Researcher: The target is tail protein X from Alphaproteobacteria.

Target sequence: MQTYKTKSGEVLDGLIYEVFGYCNDTALAAVYALNQNLADYGPVLPAGLTISLPDTIATTAPNTGTISLWD

Starting minibinder sequence: SELERLRARLLNLKIEFRIKYPDSPAAREFVAAVEEFAREVSEGRAERAARRLLEYLRSPGAEEFARRYAEYLREFLEDRERLAEIVRRAQ

In silico complex, binder last:
């Protein structure tokens, strides 16, 4: 399990994408489960919050079925 | 990419609304639209997914959702037209 310290104005989908290079439904659910009160901060997280992240996320590769529309 | 970040943003909003407003009809409609969009993109139908999301975004239900939760959505969705433009660029 790894940790991430938030920056001002950061949102969860953004930090997950920054750390893992993708962000899917499984990643979001895992982080919410590891951080029980995370939704209480609202959609924008305060600076300096320590977020527990899973070491790995079981998921389909982001480019499966992806075409040039998404780059 | 911008579109991958948009998809991630929509998925985050979906989960937040399922946690915070599980019984809101407007939020349930938004959640369903996002789930269908994400599924169709992952199945390789990104153009159809974009078209269907745009149809939702122009619907009365999406207008009510945005109006009801405007302050909550400010950082994620400034307005429905901005999201529609991002999706149109994906086509």
């Amino acid at each position: 399990m790894q940790t991430y310290k938030t920056k001002s104005g950061e949102v969860l989908d953004g930090l997950i994408y920054e750390v893992f290079g993708y962000c899917n439904d499984t990643a979001l659910a895992a982080v919410y489960a590891l951080n029980q009160n995370l939704a209480d901060y609202g959609p924008v997280l305060p600076a300096g919050l320590t977020i527990s992240l899973p070491d790995t996320i079981a998921t389909t590769a982001p480019n499966t079925g992806t075409i040039s529309l998404w780059d | 990419s911008e579109l991958e970040r948009l998809r991630a943003r929509l998925l985050n909003l979906k989960i937040e609304f399922r946690i915070k407003y599980p019984d809101s009809p407007a939020a349930r409609e938004f959640v369903a639209a996002v789930e269908e969009f994400a599924r169709e993109v992952s199945e390789g139908r990104a153009e159809r997914a974009a078209r269907r999301l745009l149809e939702y975004l122009r619907s009365p239900g999406a207008e009510e959702f945005a109006r009801r939760y405007a302050e909550y959505l400010r950082e994620f969705l400034e307005d429905r037209e901005r999201l529609a433009e991002i999706v149109r660029r994906a086509q």

Modeller: All structures and binding effects here are predictions, not measurements, and may be mistaken.

Researcher: What does R9K/L11K do to the binder?

Modeller: Predicted binding is much weaker. In the binder's first helix, R9 forms a salt bridge with target D13, and L11 rests against target N24 and D25. The mutant cannot be placed reliably, and neither mutation can be blamed alone. The starting design remains the parent sequence.

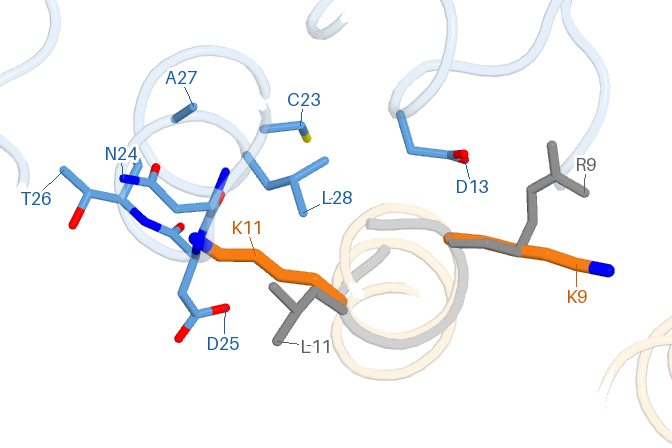
R9K/L11K is overlaid on the earlier pose, with old side chains gray, new ones orange and target residues, including D13, N24 and D25, blue. Here and below, any dashes link polar atoms that lie close in one sampled model; the text goes by what most predictions agree on, which may be fewer bonds.

Researcher: What about R5I/K14N?

Modeller: It brings a large predicted loss, so the parent sequence stays. Binder R5 lies against target Y17, and binder K14 pairs with target D25. Neutral asparagine cannot keep that salt bridge, which may contribute, but the mutant's placement is uncertain.

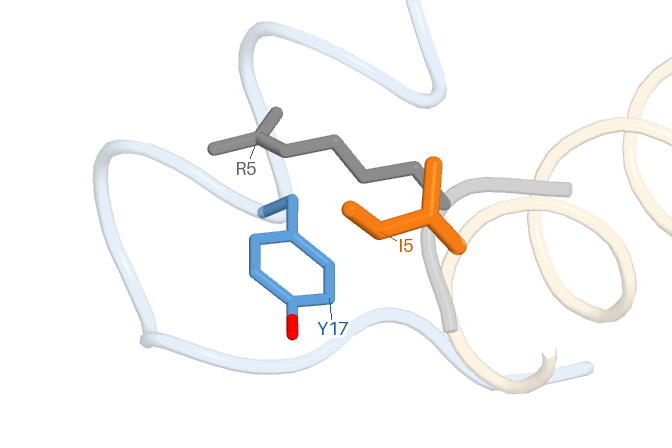
R5I is overlaid on the earlier pose beside target Y17.

Researcher: How does E16L fare?

Modeller: Predicted binding is improved. The glutamate, in the first helix, hydrogen-bonds to target Y32 and touches target P43. With leucine, the binder shifts and this position meets target A39 and P43, a patch that probably suits a nonpolar side chain better than a charge. E16L joins the parent sequence.

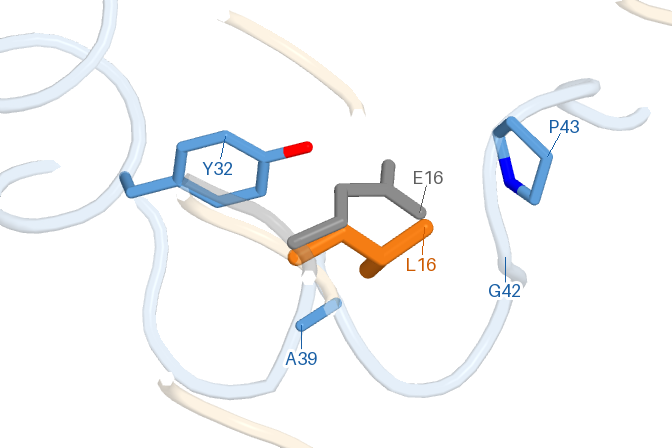
E16L is shown with target Y32, A39, G42 and P43.

Researcher: And L6I/I15V/F17L?

Modeller: The predicted effect is positive, and all three carry forward. Binder I15 touches target L28 and Y32, whereas the smaller valine meets D25, A29 and Y32. Binder positions 6 and 17 make no lasting target contact before or after. Elsewhere, binder K14 and E75 gain packing against target D25 and V44 respectively, while binder R9 loses its salt bridge. No single mutation can take the credit.

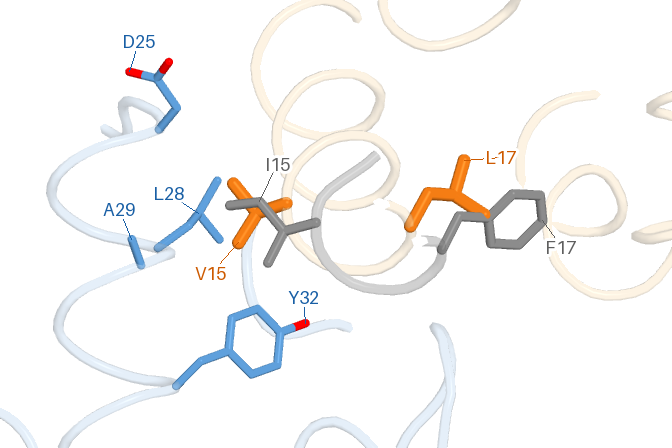
I15V and F17L appear with target D25, L28, A29 and Y32.

Researcher: What happens with A8E/L11Y?

Modeller: Predicted binding is sharply reduced, and neither is kept. Binder A8 sits against target Y17 and C23, and binder L11 against target N24 and D25. The larger replacements might crowd this stretch, though there is no dependable pose to confirm it.

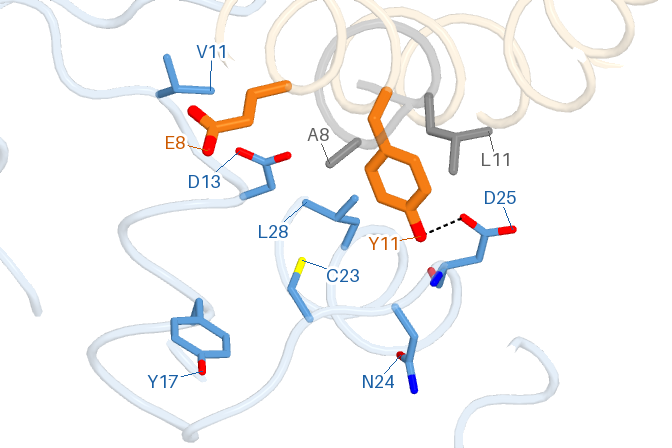
A8E/L11Y is shown with target residues including Y17, C23, N24 and D25.

Researcher: What about L11Y/K20L/E71M?

Modeller: This is predicted to weaken binding greatly, so the parent sequence stands. Besides replacing binder L11, it removes the charge that pairs binder K20 with target D40. Binder E71, in a loop, only grazes target P43. The new contacts are uncertain, but L11Y is a suspect because both designs containing it fare poorly.

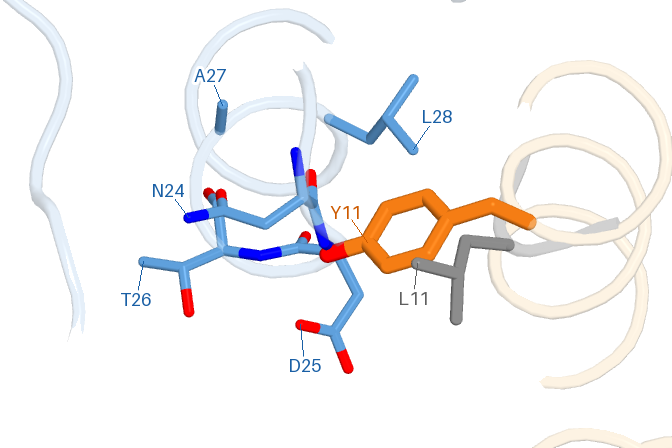
L11Y is overlaid on the earlier pose near target N24, D25 and L28.

Researcher: What does N12I do alone?

Modeller: The predicted effect is strongly negative, and it is dropped. Binder N12, midway along the first helix, hydrogen-bonds to target D13 and Y32 and nestles against target L28. Isoleucine's side chain cannot make those bonds, which plausibly explains why no reliable pose emerges.

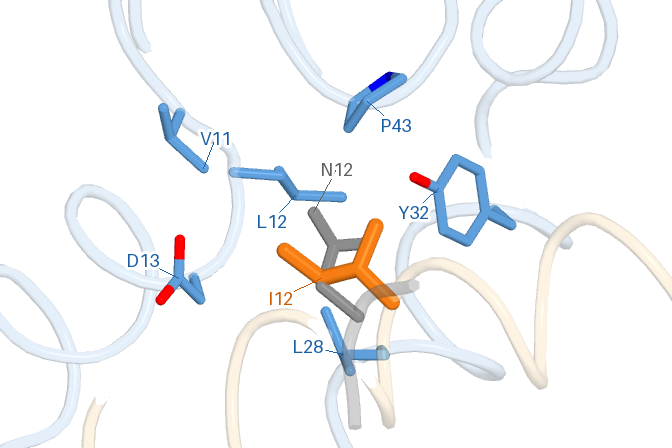
N12I appears among target residues including D13, L28 and Y32.

Researcher: And N12Y/R68T?

Modeller: Predicted binding is far weaker, so neither carries forward. Binder R68, in the fourth helix, has no stable target contact, which points suspicion at N12Y. Tyrosine can hydrogen-bond but may be too bulky to link target D13 and Y32 as asparagine does. The mutant's placement is unresolved.

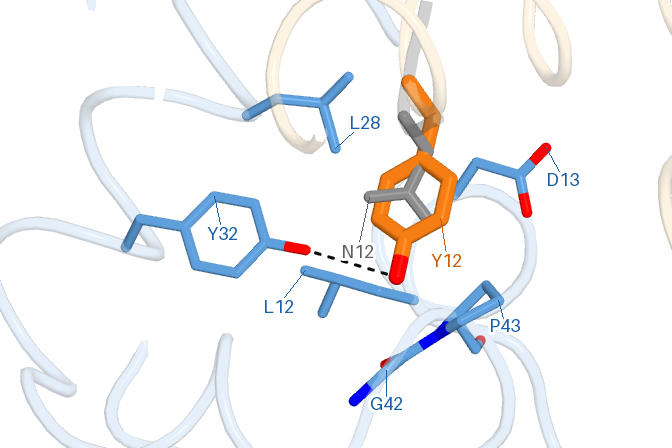
N12Y is shown with target residues including D13, Y32 and P43.

Researcher: How does A26L/L77S fare?

Modeller: It gives a predicted gain, and both enter the parent sequence. These positions, in the binder's second and fifth helices, have no persistent target contact in either form. Binder R9 recovers its salt bridge with target D13, perhaps indirectly, but contacts at the mutated sites do not explain the gain.

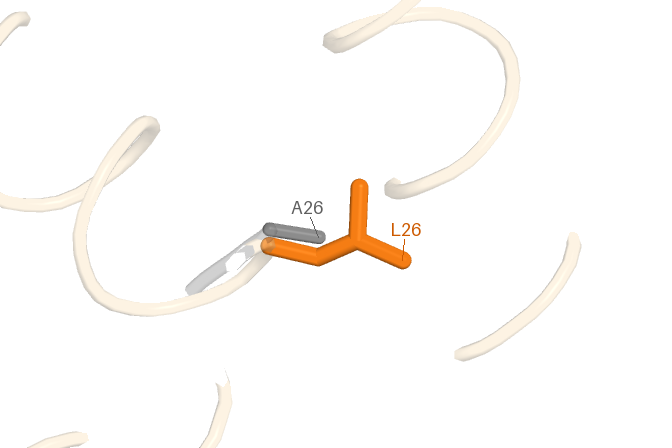
A26L is shown with no target residue near enough to draw.

Researcher: What does N12I do in this parent sequence?

Modeller: Again there is a large predicted loss, and asparagine stays. The mutant has no trustworthy pose in this background either, supporting the idea that binder N12's hydrogen bonds to target D13 and Y32 anchor the helix.

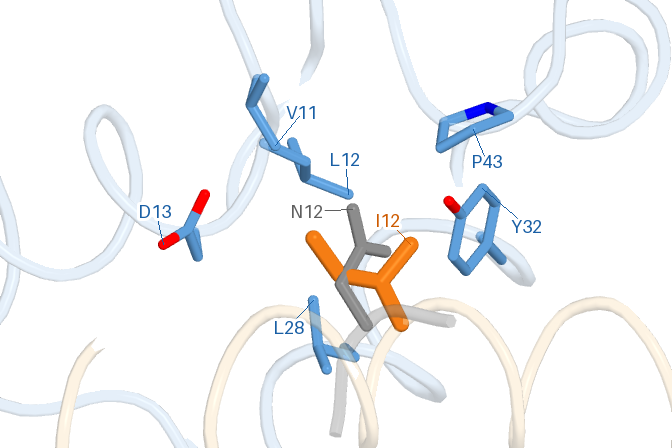
N12I is drawn with target residues including D13, L28 and Y32.

Researcher: What about K20Q?

Modeller: Predicted binding is essentially unchanged, and the parent sequence keeps lysine. Glutamine preserves the contact with target A39 but gives up the salt bridge to target D40. That charge pair therefore seems to add little, as is common when water competes for charged groups.

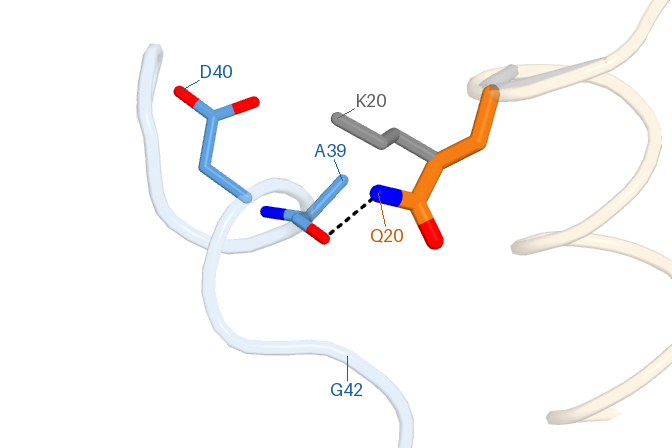
K20Q appears beside target A39, D40 and G42.

Researcher: And A8N/E35K?

Modeller: The pair is predicted to strengthen binding, and both are kept. Binder N8 retains alanine's contact with target C23 but not Y17. In the binder's second helix, E35 has no regular target partner, whereas K35 touches target D71 and hydrogen-bonds to its backbone. New hydrogen bonds involving backbone atoms also link binder R7, R9 and K14 to target C23, D13 and W70 respectively. This wider network may explain the gain, though the two mutations' shares are unknown.

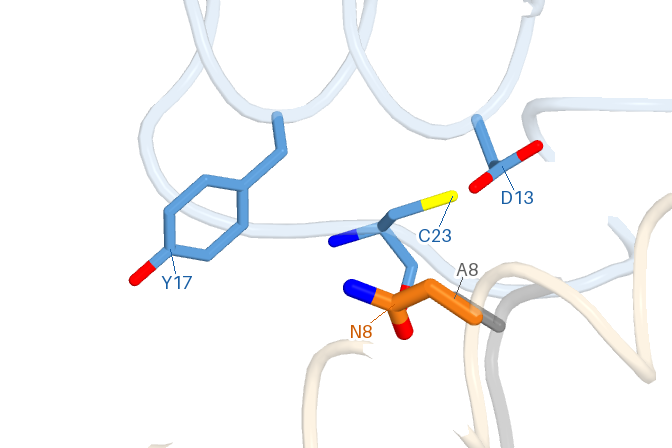
A8N is shown with target D13, Y17 and C23.

Researcher: What happens with L11K/K20N?

Modeller: Predicted binding is greatly reduced, and the parent sequence stays. Binder K11 only brushes the target surface around N24 and D25, where leucine packs. Binder N20 hydrogen-bonds to the backbone of target A39 but lacks the bridge to D40. Binder R7 and R9 also lose their hydrogen bonds, and binder K14 its packing against target D25. Since K20Q is tolerated, L11K is the likelier cause, although it is not isolated.

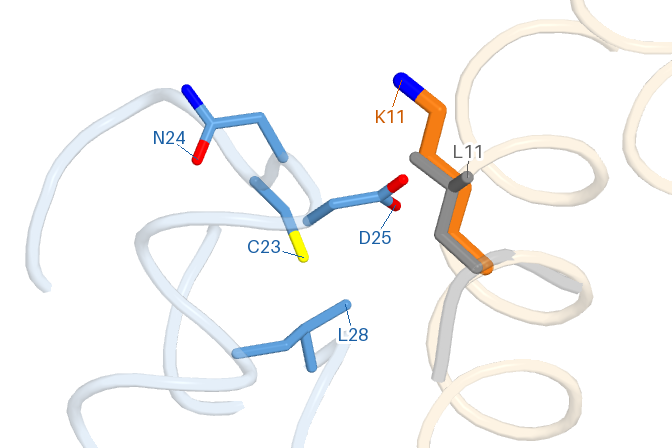
L11K appears with target C23, N24, D25 and L28.

Researcher: How about V15Y?

Modeller: The predicted effect is negative, so valine stays. Binder V15 fits among target D25, L28, A29, Y32 and W70. Tyrosine adds hydrogen bonds to target D25 but loses W70, while binder L13 and K14 stop packing against target P43 and D25 respectively. The ring's bulk probably costs more than its new bonds return.

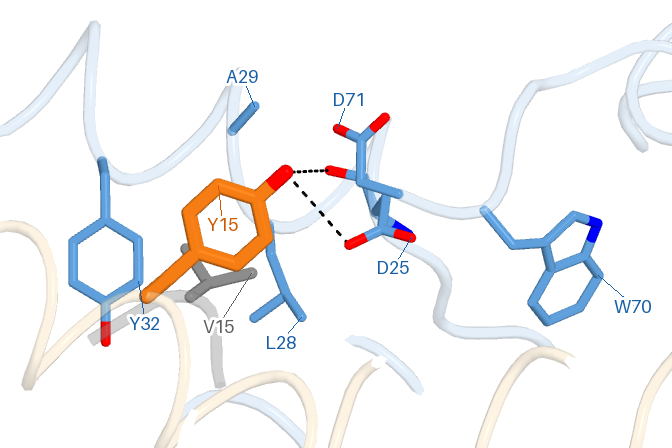
V15Y is drawn among target residues including D25, Y32 and W70.

Researcher: What does R7W do?

Modeller: Predicted binding is much weaker, and arginine is retained. Binder R7 hydrogen-bonds to the backbone of target C23, whereas tryptophan finds no lasting partner. The pose moves, binder R9 loses its hydrogen bond to target D13, and binder K14 and V15 lose contacts with target W70. Arginine may therefore help hold the whole first helix in position.

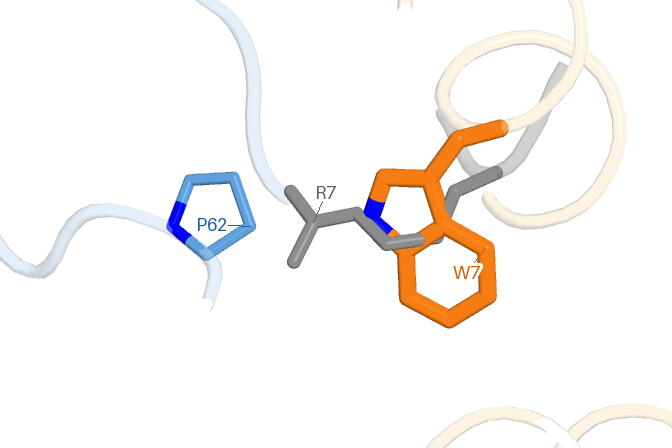
R7W is shown with target P62, with the old binder overlaid on the new pose.

Researcher: And E4R/L16F?

Modeller: The result is a large predicted loss, and neither is adopted. Binder R4 keeps glutamate's contact with target Y17 and adds a hydrogen bond. Binder F16 still meets target A39, G42 and P43, but loses leucine's contact with Y32. Binder N8 and Y72 gain packing, while binder R9, L11 and L13 lose it against target D13, D25 and P43 respectively. The larger ring may unseat the helix, but E4R could also contribute.

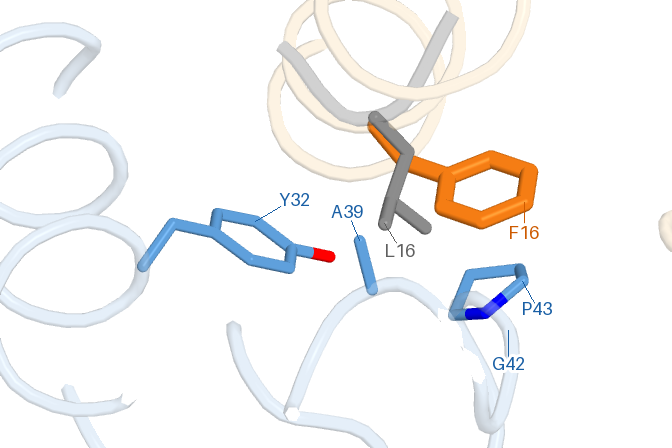
L16F appears with target Y32, A39, G42 and P43.

Researcher: Which design is best overall?

Modeller: The one carrying L6I/A8N/I15V/E16L/F17L/A26L/E35K/L77S. Its predicted binding is far stronger than the starting design's, and its interface is modelled with confidence.

Final sequence: SELERIRNRLLNLKVLLRIKYPDSPLAREFVAAVKEFAREVSEGRAERAARRLLEYLRSPGAEEFARRYAEYLREFSEDRERLAEIVRRAQ

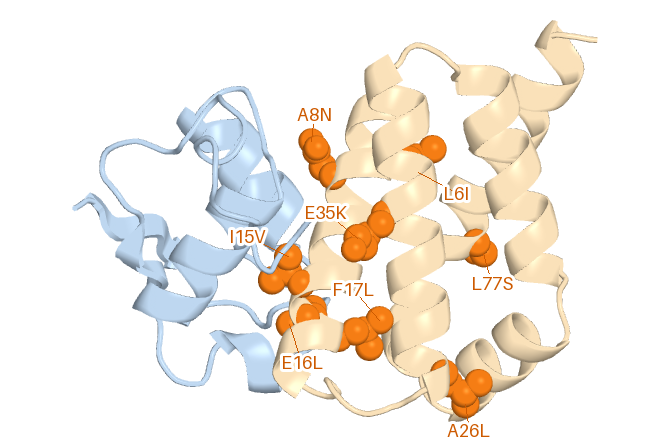
The final complex shows the target in pale blue and the binder in pale orange, with side chains that differ from the start as orange spheres.

Researcher: What does this target want from a binder?

Modeller: The predictions favor an interface carried by the binder's first helix, mixing precise hydrogen bonds with modestly sized nonpolar side chains. The best-supported polar anchors are binder N12, linking target D13 and Y32, and binder R7, reaching the backbone of target C23. For packing, they favor binder L16 against target Y32, A39, G42 and P43, a compact binder V15 among target L28, A29, Y32 and W70, and probably binder L11 against target N24 and D25.

Around that core, binder R9, K14 and K35 offer positive side chains near target D13, D25 and D71, though none is changed alone. Binder R18 and I19 also touch target W70 but are untested, while binder position 20 accepts lysine or glutamine.

The predictions disfavor isoleucine at binder position 12, glutamate at 16, tryptophan at 7 and tyrosine at 15. Combined mutations also cast doubt on lysine at binder position 11 and aromatic rings at 11, 12 and 16. An added hydrogen bond does not appear to pay when the surrounding packing is lost.